# Designing a minibinder against a halobacterial ArsR regulator

A glutamine near the target's N-terminus offers a hydrogen-bonding side chain at the edge of a largely hydrophobic, helical surface. The target is an ArsR family transcriptional regulator from Halobacteria, and the binder is a 93-residue helical miniprotein.

Target sequence: MADIQDDVFDALSNEQRRQLLFTLVEYEESIDIDSPPDGFDGGQGAIVERYHVHLPKLADYGFIEWDPQTNVVEEGPRFETIRSVLRLLLENRETLPATLA

Starting binder: PNEYEIDLMFYDEALSVFERYLNDEITIEEAKKLIDEIFEKYKYSKSARMMKLIYGMVAGGFTGKNKKIDKKLAKSLLELFKFFKELVKEENQ

Predicted complex (target, then binder):
């Protein structure tokens, strides 16, 4: 079994995974990741990594539920473990450079 | 001490710093210095590595900008450190 602290560390160590988790906290509903809200990197490389690396990792940790058939993403069973961290980060996150939004 | 005991020692020392700052016993600059020393002292602790990442995001800035730690942020960090301390205790059972 993975240590929750290792899973949290890995989840928060990548910008794309942070953006997805932030979106879930703010959106409070499921996300169609094929048509995501503003803030997601639309570059081809970022999209490939999202589907092949980031969504599988976050789902495996239990922080999201991702249906690969519909590409609907929602909070997973362990999301409450990191909700407070995500809210803290969002409240204290300076504006990202516009070129990354 | 075992890994669990080291993690608890880390949390207790860090919580003490936040509490002292919130009680005006130390300045913000003293608190930042002490927190950095605690992260170095416990650098092999899983808890310290995770909390250093979070602390760096809110205190050190992602673009090299330093964010001023006010009393509101310090209270939030105190509560977050307490939350994860309890998770560590639950996982040890």
């Amino acid at each position: 079994m993975a240590d929750i602290q290792d899973d949290v560390f890995d989840a928060l160590s990548n910008e794309q995974r942070r953006q997805l988790l932030f979106t879930l906290v703010e959106y409070e509903e499921s996300i169609d990741i094929d048509s995501p809200p503003d803030g997601f990197d639309g570059g081809q490389g970022a999209i490939v990594e999202r589907y092949h690396v980031h969504l599988p990792k976050l789902a495996d940790y239990g922080f999201i539920e991702w249906d690969p058939q519909t590409n609907v993403v929602e909070e997973g069973p362990r999301f409450e473990t990191i909700r407070s961290v995500l809210r803290l980060l969002l409240e204290n996150r300076e504006t990202l450079p516009a070129t990354l939004a | 001490p075992n890994e669990y005991e080291i993690d608890l020692m880390f949390y207790d020392e860090a919580l003490s710093v936040f509490e002292r700052y919130l009680n005006d016993e130390i300045t913000i600059e003293e608190a930042k210095k002490l927190i950095d020393e605690i992260f170095e002292k416990y650098k092999y602790s899983k808890s310290a590595r995770m909390m250093k990442l979070i602390y760096g995001m809110v205190a050190g800035g992602f673009t090299g900008k330093n964010k001023k730690i006010d009393k509101k942020l310090a209270k939030s960090l105190l509560e977050l450190f307490k939350f994860f301390k309890e998770l560590v205790k639950e996982e040890n059972q």

All structures and binding outcomes here are computational predictions, and none has been measured. Each step mutates the template, meaning the best binder so far, and is compared with it.

## Helix 3 and its neighbours

The first step changes valine 58 to alanine in binder helix 3, for a predicted gain. Valine rests against target Leu89 and Asn92, whereas alanine only grazes them and Leu88, and binder Ser76 now reaches target Leu88. The smaller side chain may let the helices settle closer. Ala58 enters the template.

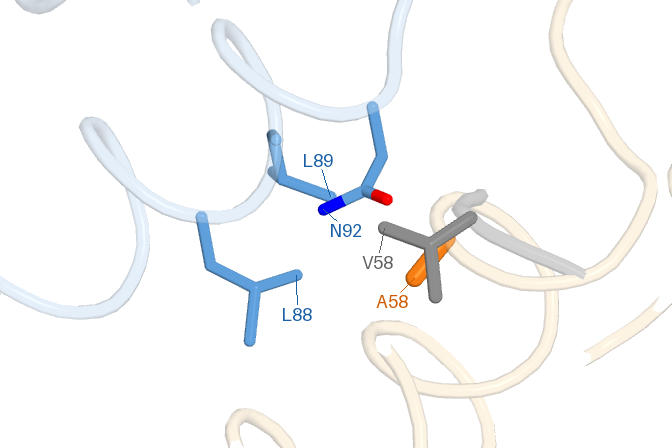
Valine 58 to alanine beside target Leu88, Leu89 and Asn92, with the old side chain gray, the new one orange and target residues blue. The close-ups each come from a single predicted structure, whose polar contacts are dashed; the discussion ignores those that don't recur across predictions.

Combining methionine 57 to phenylalanine, threonine 63 to valine and leucine 77 to methionine gives a large predicted loss. Met57 lies against target Leu12 and Leu89, while the other two only skim Glu94 and Leu88. The mutant has no reliable modelled pose, so the cause is unresolved.

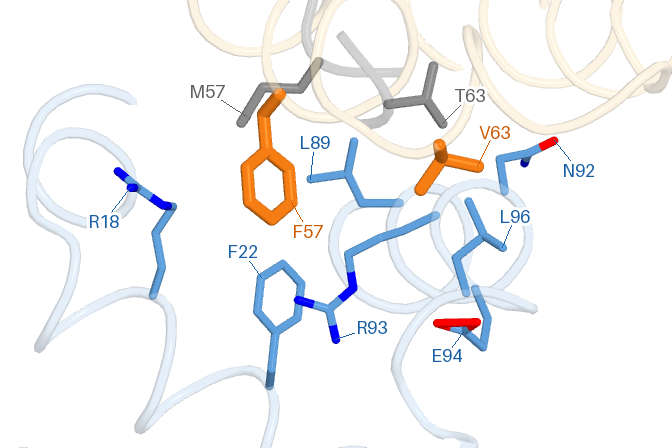
Methionine 57 to phenylalanine and threonine 63 to valine, with target Arg18, Leu89 and Glu94.

Changing serine 47 to alanine in helix 3 is expected to enhance affinity. Both residues make only glancing contact with target Gln5, but binder Asp7 and Tyr11 now hydrogen-bond to it. Removing the hydroxyl plausibly frees the glutamine for these partners. Ala47 is kept.

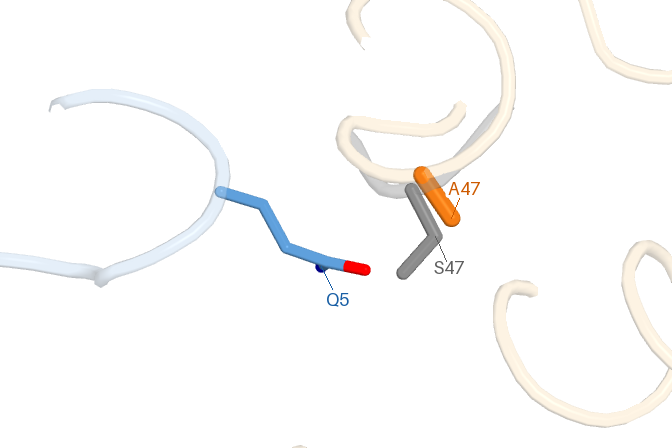
Serine 47 to alanine beside target Gln5.

With leucine 53 to phenylalanine, also in helix 3, predicted affinity decreases. The ring keeps leucine's contacts with target Phe9 and Leu12 and adds Ser13, while binder Met50 gains Phe9. These extra contacts do not explain the loss.

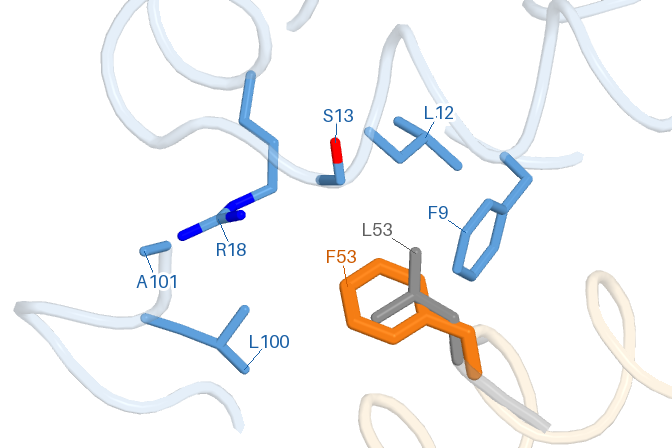
Leucine 53 to phenylalanine near target Phe9, Leu12 and Ser13.

Mutating alanine 58 to histidine scores far below the template. Alanine sits lightly against target Leu88, Leu89 and Asn92, and histidine yields no dependable pose. Since alanine also outscores valine, space here is probably tight.

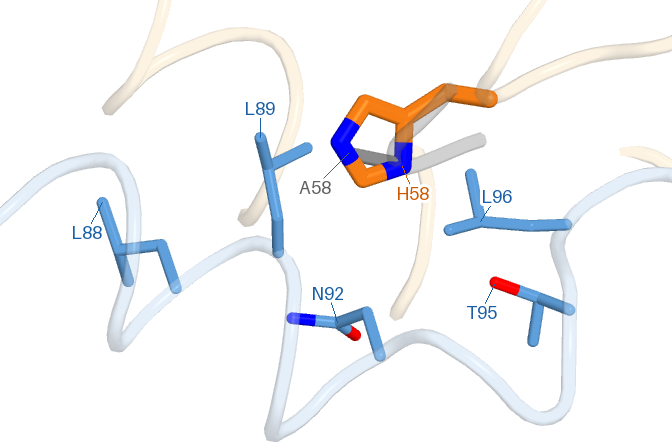
Alanine 58 to histidine near target Leu88, Leu89 and Asn92.

## Around target Gln5

In binder helix 1, aspartate 7 to leucine is expected to reduce affinity sharply. Aspartate hydrogen-bonds to target Gln5, which leucine's side chain cannot do, and leucine finds no lasting contact. Binder Arg49 also loses its salt bridge to target Asp6 and its contact with Phe9, suggesting a wider disturbance.

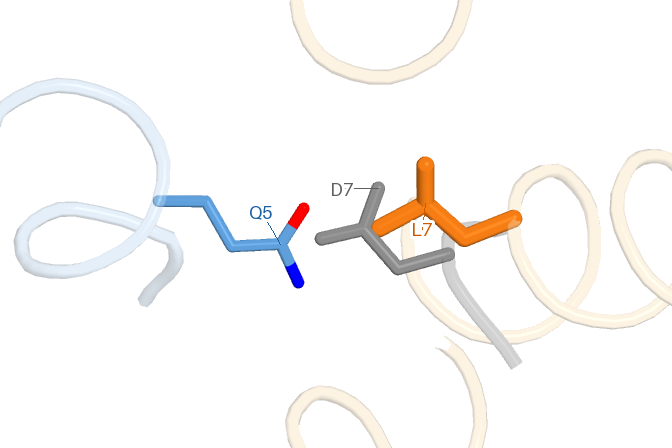
Aspartate 7 to leucine beside target Gln5.

Valine 88 to lysine, in binder helix 4, is predicted to bind much worse. Both side chains lie against target Gln5, but binder Asp7 loses its hydrogen bond to that residue. The long, positive lysine may crowd the glutamine or distract the aspartate.

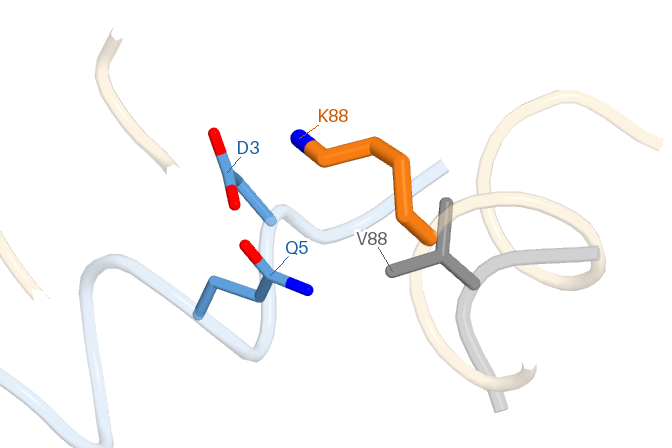
Valine 88 to lysine near target Asp3 and Gln5.

The next step joins tyrosine 11 to leucine, methionine 50 to leucine and isoleucine 54 to tryptophan, and predicted affinity falls steeply. In the template, Tyr11 hydrogen-bonds to target Gln5, Met50 touches Gln5 and Val8, and Ile54 touches Leu12 and Val85. No trustworthy pose emerges. The missing hydroxyl and the bulky tryptophan are both suspects, but neither is isolated.

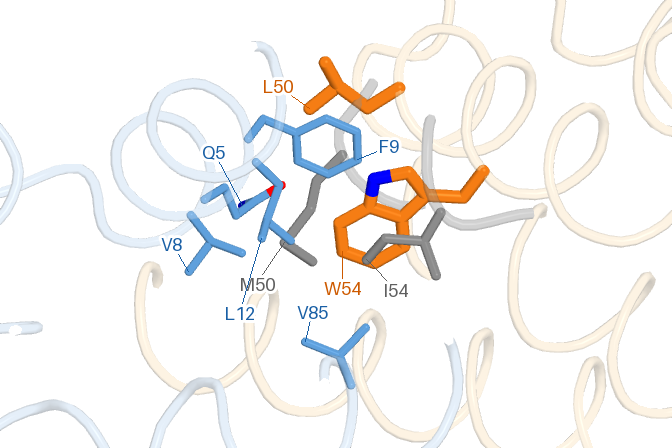
Isoleucine 54 to tryptophan and methionine 50 to leucine, with target Gln5, Val8, Leu12 and Val85.

Changing alanine 47 to valine brings a large predicted loss. Valine presses on target Gln5 where alanine only brushes it. Despite new contacts elsewhere, binder Asp7 loses Gln5 and binder Arg49 loses target Asp6 and Phe9. Taken with serine, this suggests that position 47 should be both small and nonpolar.

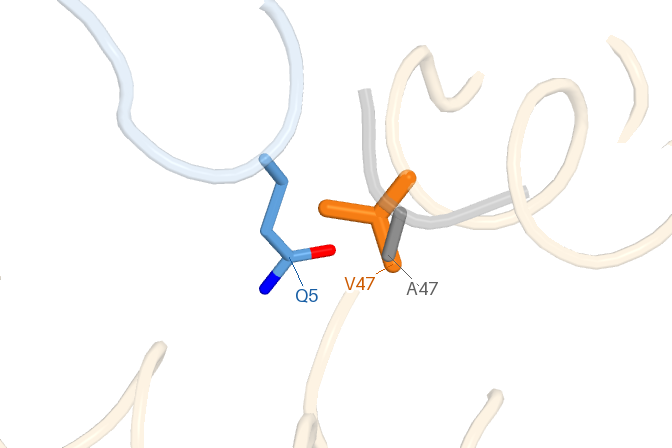
Alanine 47 to valine beside target Gln5.

## The central patch and its rim

Together, leucine 15 to isoleucine, methionine 50 to leucine and leucine 80 to asparagine score above the template. Position 15 has no persistent target contact either way. Leu50 keeps target Gln5 and Val8 and adds Phe9. In helix 4, Asn80 gives up leucine's contact with target Leu88 but stays against Ser84 and Val85, hydrogen-bonding to Ser84 and the Val85 backbone.

Elsewhere, binder Ile54 and Met57 release target Leu12, and the Met57 backbone bonds to target Thr95. An amide suits the partly polar spot at position 80, but no single mutation can take the credit. All three are carried forward.

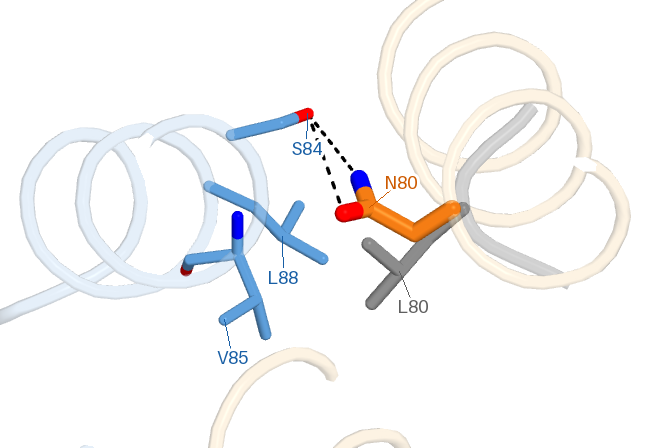
Leucine 80 to asparagine beside target Ser84, Val85 and Leu88.

Leucine 50 to phenylalanine in helix 3 is predicted to bind far worse. The ring retains target Gln5 and Val8 but loses Phe9. Binder Asp7 stops bonding to Gln5, and binder Lys46 no longer lies against Gln5 and Asp6. A rigid ring probably fits less well here than leucine or methionine.

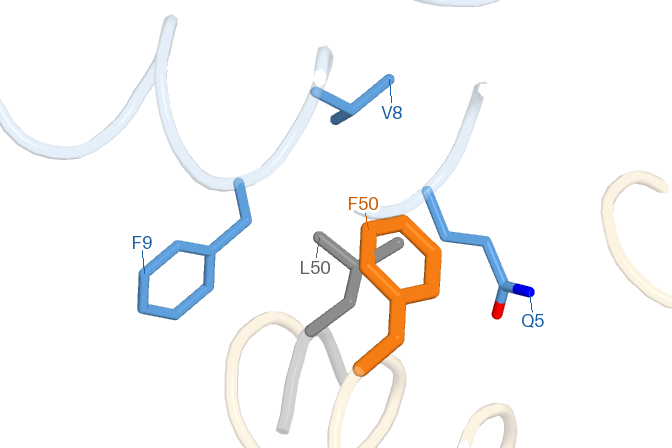
Leucine 50 to phenylalanine near target Gln5, Val8 and Phe9.

In the loop after helix 3, glycine 60 to histidine leaves predicted affinity about unchanged. Glycine skims target Thr95, and histidine skims Thr95 and Leu96. Binder Leu77 gains target Leu88, while the salt bridge from binder Lys67 to target Glu94 and the Ala58 backbone bond to Thr95 disappear. This edge seems tolerant, and the template keeps glycine.

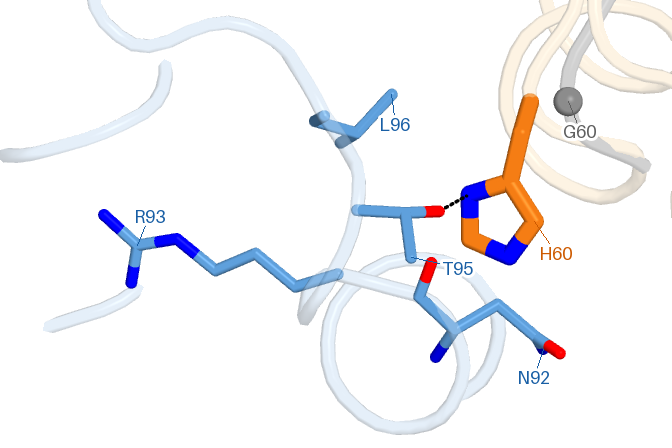
Glycine 60 to histidine near target Thr95 and Leu96.

With asparagine 80 to aspartate, predicted affinity drops heavily. The hydrogen bond to target Ser84 survives, but the snug fit against Ser84 and Val85 and the bond to the Val85 backbone go. Unlike the neutral leucine and asparagine, aspartate likely pays a cost for burying charge beside a hydrophobic patch.

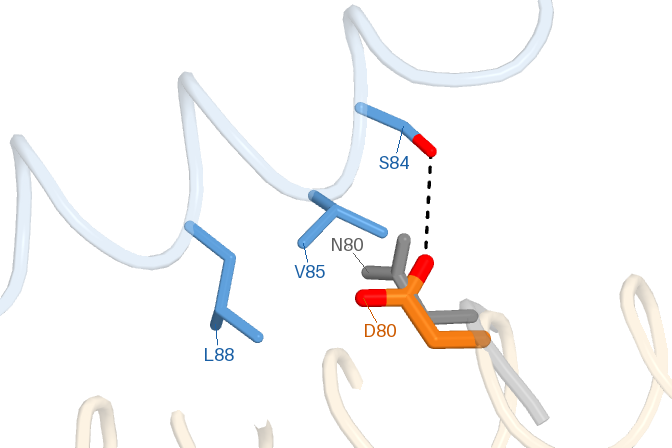
Asparagine 80 to aspartate beside target Ser84, Val85 and Leu88.

## Helix 4 and the ends of the site

A step combining alanine 47 to valine, leucine 53 to glutamate and glutamate 91 to threonine scores far below the template. No credible pose remains to compare with Leu53 on target Phe9 and Leu12, or Glu91 on Asp3 and Ile4. Val47 already gives a large predicted loss alone, and a charge at hydrophobic position 53 may compound it.

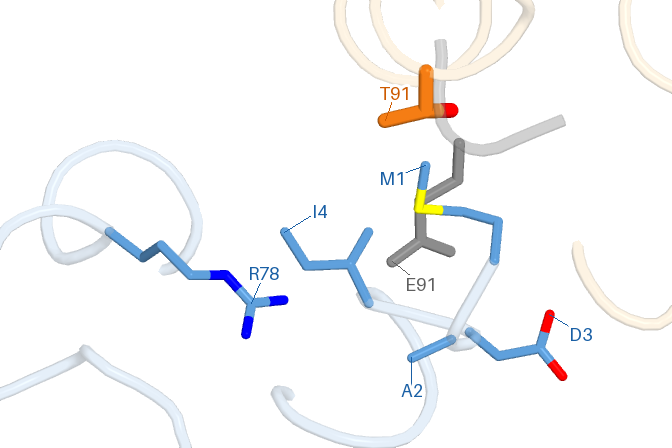
Glutamate 91 to threonine near target Asp3, Ile4 and Arg78.

Making tyrosine 11 to tryptophan, isoleucine 54 to valine and glutamate 91 to lysine together is expected to reduce affinity. Trp11 touches target Gln5 without tyrosine's hydrogen bond, and Val54 keeps isoleucine's contact with target Val85. Lys91 leaves target Asp3 and Ile4 and approaches the similarly charged Arg78. This step cannot separate their effects.

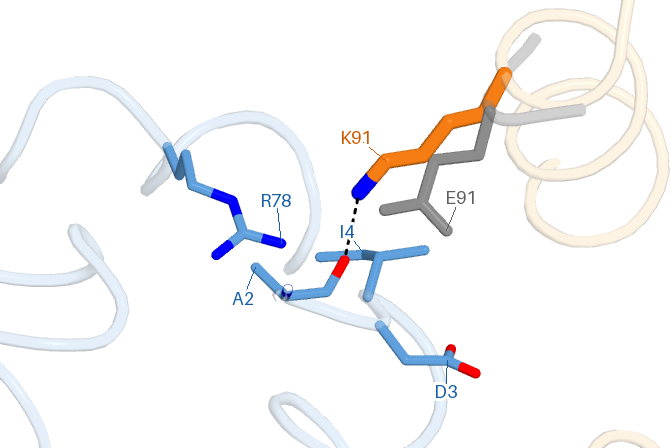
Glutamate 91 to lysine, one mutation of the combination, near target Asp3, Ile4 and Arg78.

Glutamate 91 to lysine alone scores about level with the template. Glutamate hydrogen-bonds to the target Ile4 backbone but sits near the negative Asp3, whereas lysine bonds to the Ala2 backbone instead. The trade looks even, so the previous loss probably involves Trp11, Val54 or the combination. Glu91 stays.

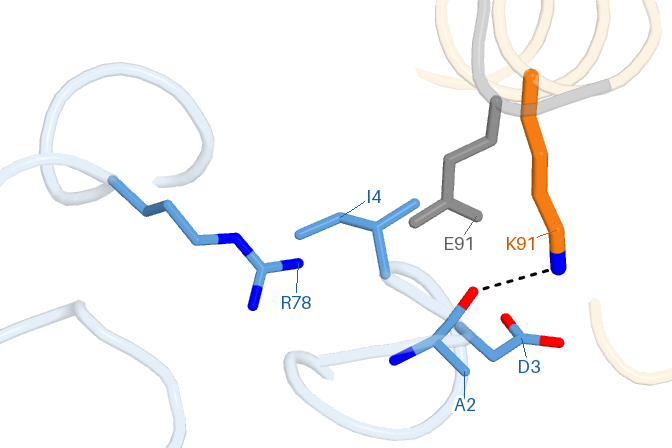
Glutamate 91 to lysine near target Ala2, Asp3 and Ile4.

Combining arginine 49 to glycine, alanine 58 to serine and leucine 73 to arginine produces a large predicted loss. Arg49 supplies a salt bridge to target Asp6 and contact with Phe9, Ala58 meets Leu88 and Thr95, and Leu73 grazes Leu88 and Asn92. Glycine removes that bridge and may loosen helix 3, but with the pose uncertain and no mutation isolated, this is conjecture.

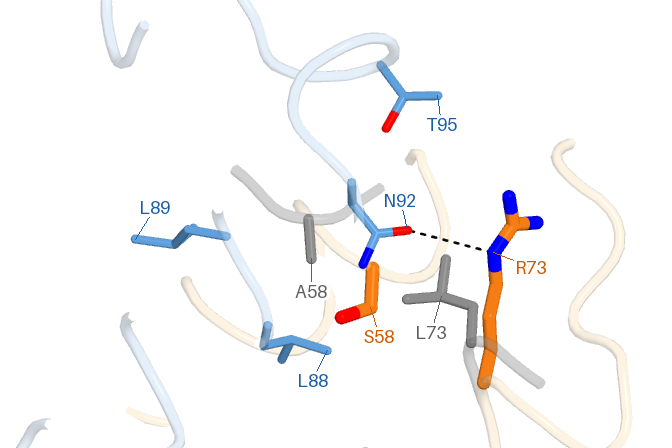
Alanine 58 to serine and leucine 73 to arginine near target Leu88, Asn92 and Thr95.

Leucine 73 to valine in helix 4 makes little predicted difference. Valine still brushes target Asn92, and binder Leu77 takes up Leu88. Binder Met57 and Lys67 lose their respective bonds to target Thr95 and Glu94, apparently at little net cost. The template keeps Leu73.

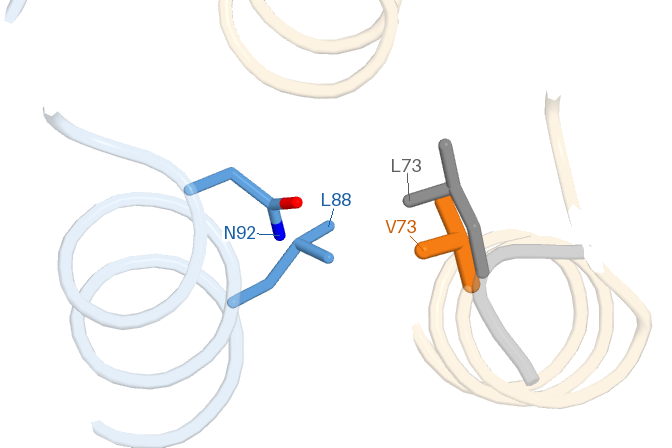
Leucine 73 to valine near target Leu88 and Asn92.

## What the target wants

The best design carries valine 58 to alanine, serine 47 to alanine, leucine 15 to isoleucine, methionine 50 to leucine and leucine 80 to asparagine. It is predicted to bind far better than the start, with a confidently modelled interface.

Final binder: PNEYEIDLMFYDEAISVFERYLNDEITIEEAKKLIDEIFEKYKYSKAARLMKLIYGMAAGGFTGKNKKIDKKLAKSLLENFKFFKELVKEENQ

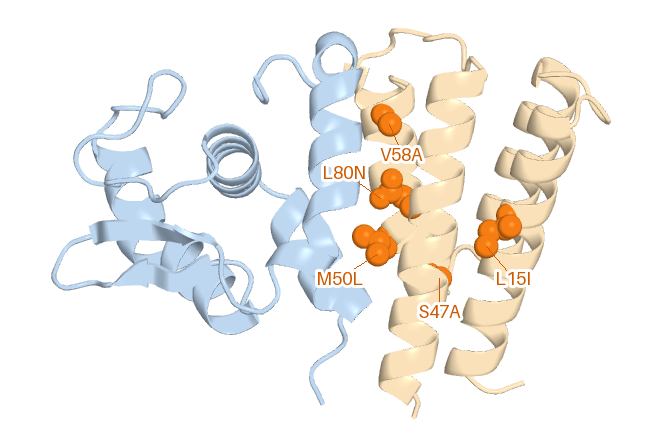
The final complex, with the target pale blue, the binder pale orange and side chains that differ from the start as orange spheres.

The predictions favor giving target Gln5 hydrogen-bonding partners, binder Asp7 and Tyr11, with a small Ala47 and a compact Val88 alongside. Every modelled mutant that loses the Asp7 bond scores far lower. Nearby, binder Lys46 and Arg49 complement target Asp3 and Asp6.

Across target Val8, Phe9, Leu12 and Val85, the favored binder side chains are aliphatic at 50, 53 and 54, with Phe84 also covering the patch. Position 58 does best as alanine against target Leu88, and a neutral Asn80 suits target Ser84 and Val85. Binder positions 60, 73 and 91 tolerate the single substitutions tried.

The predictions argue against aromatic rings at binder positions 50 and 53, extra bulk at 47 and 58, a hydrophobic replacement for Asp7, a negative charge at 80 and lysine at 88.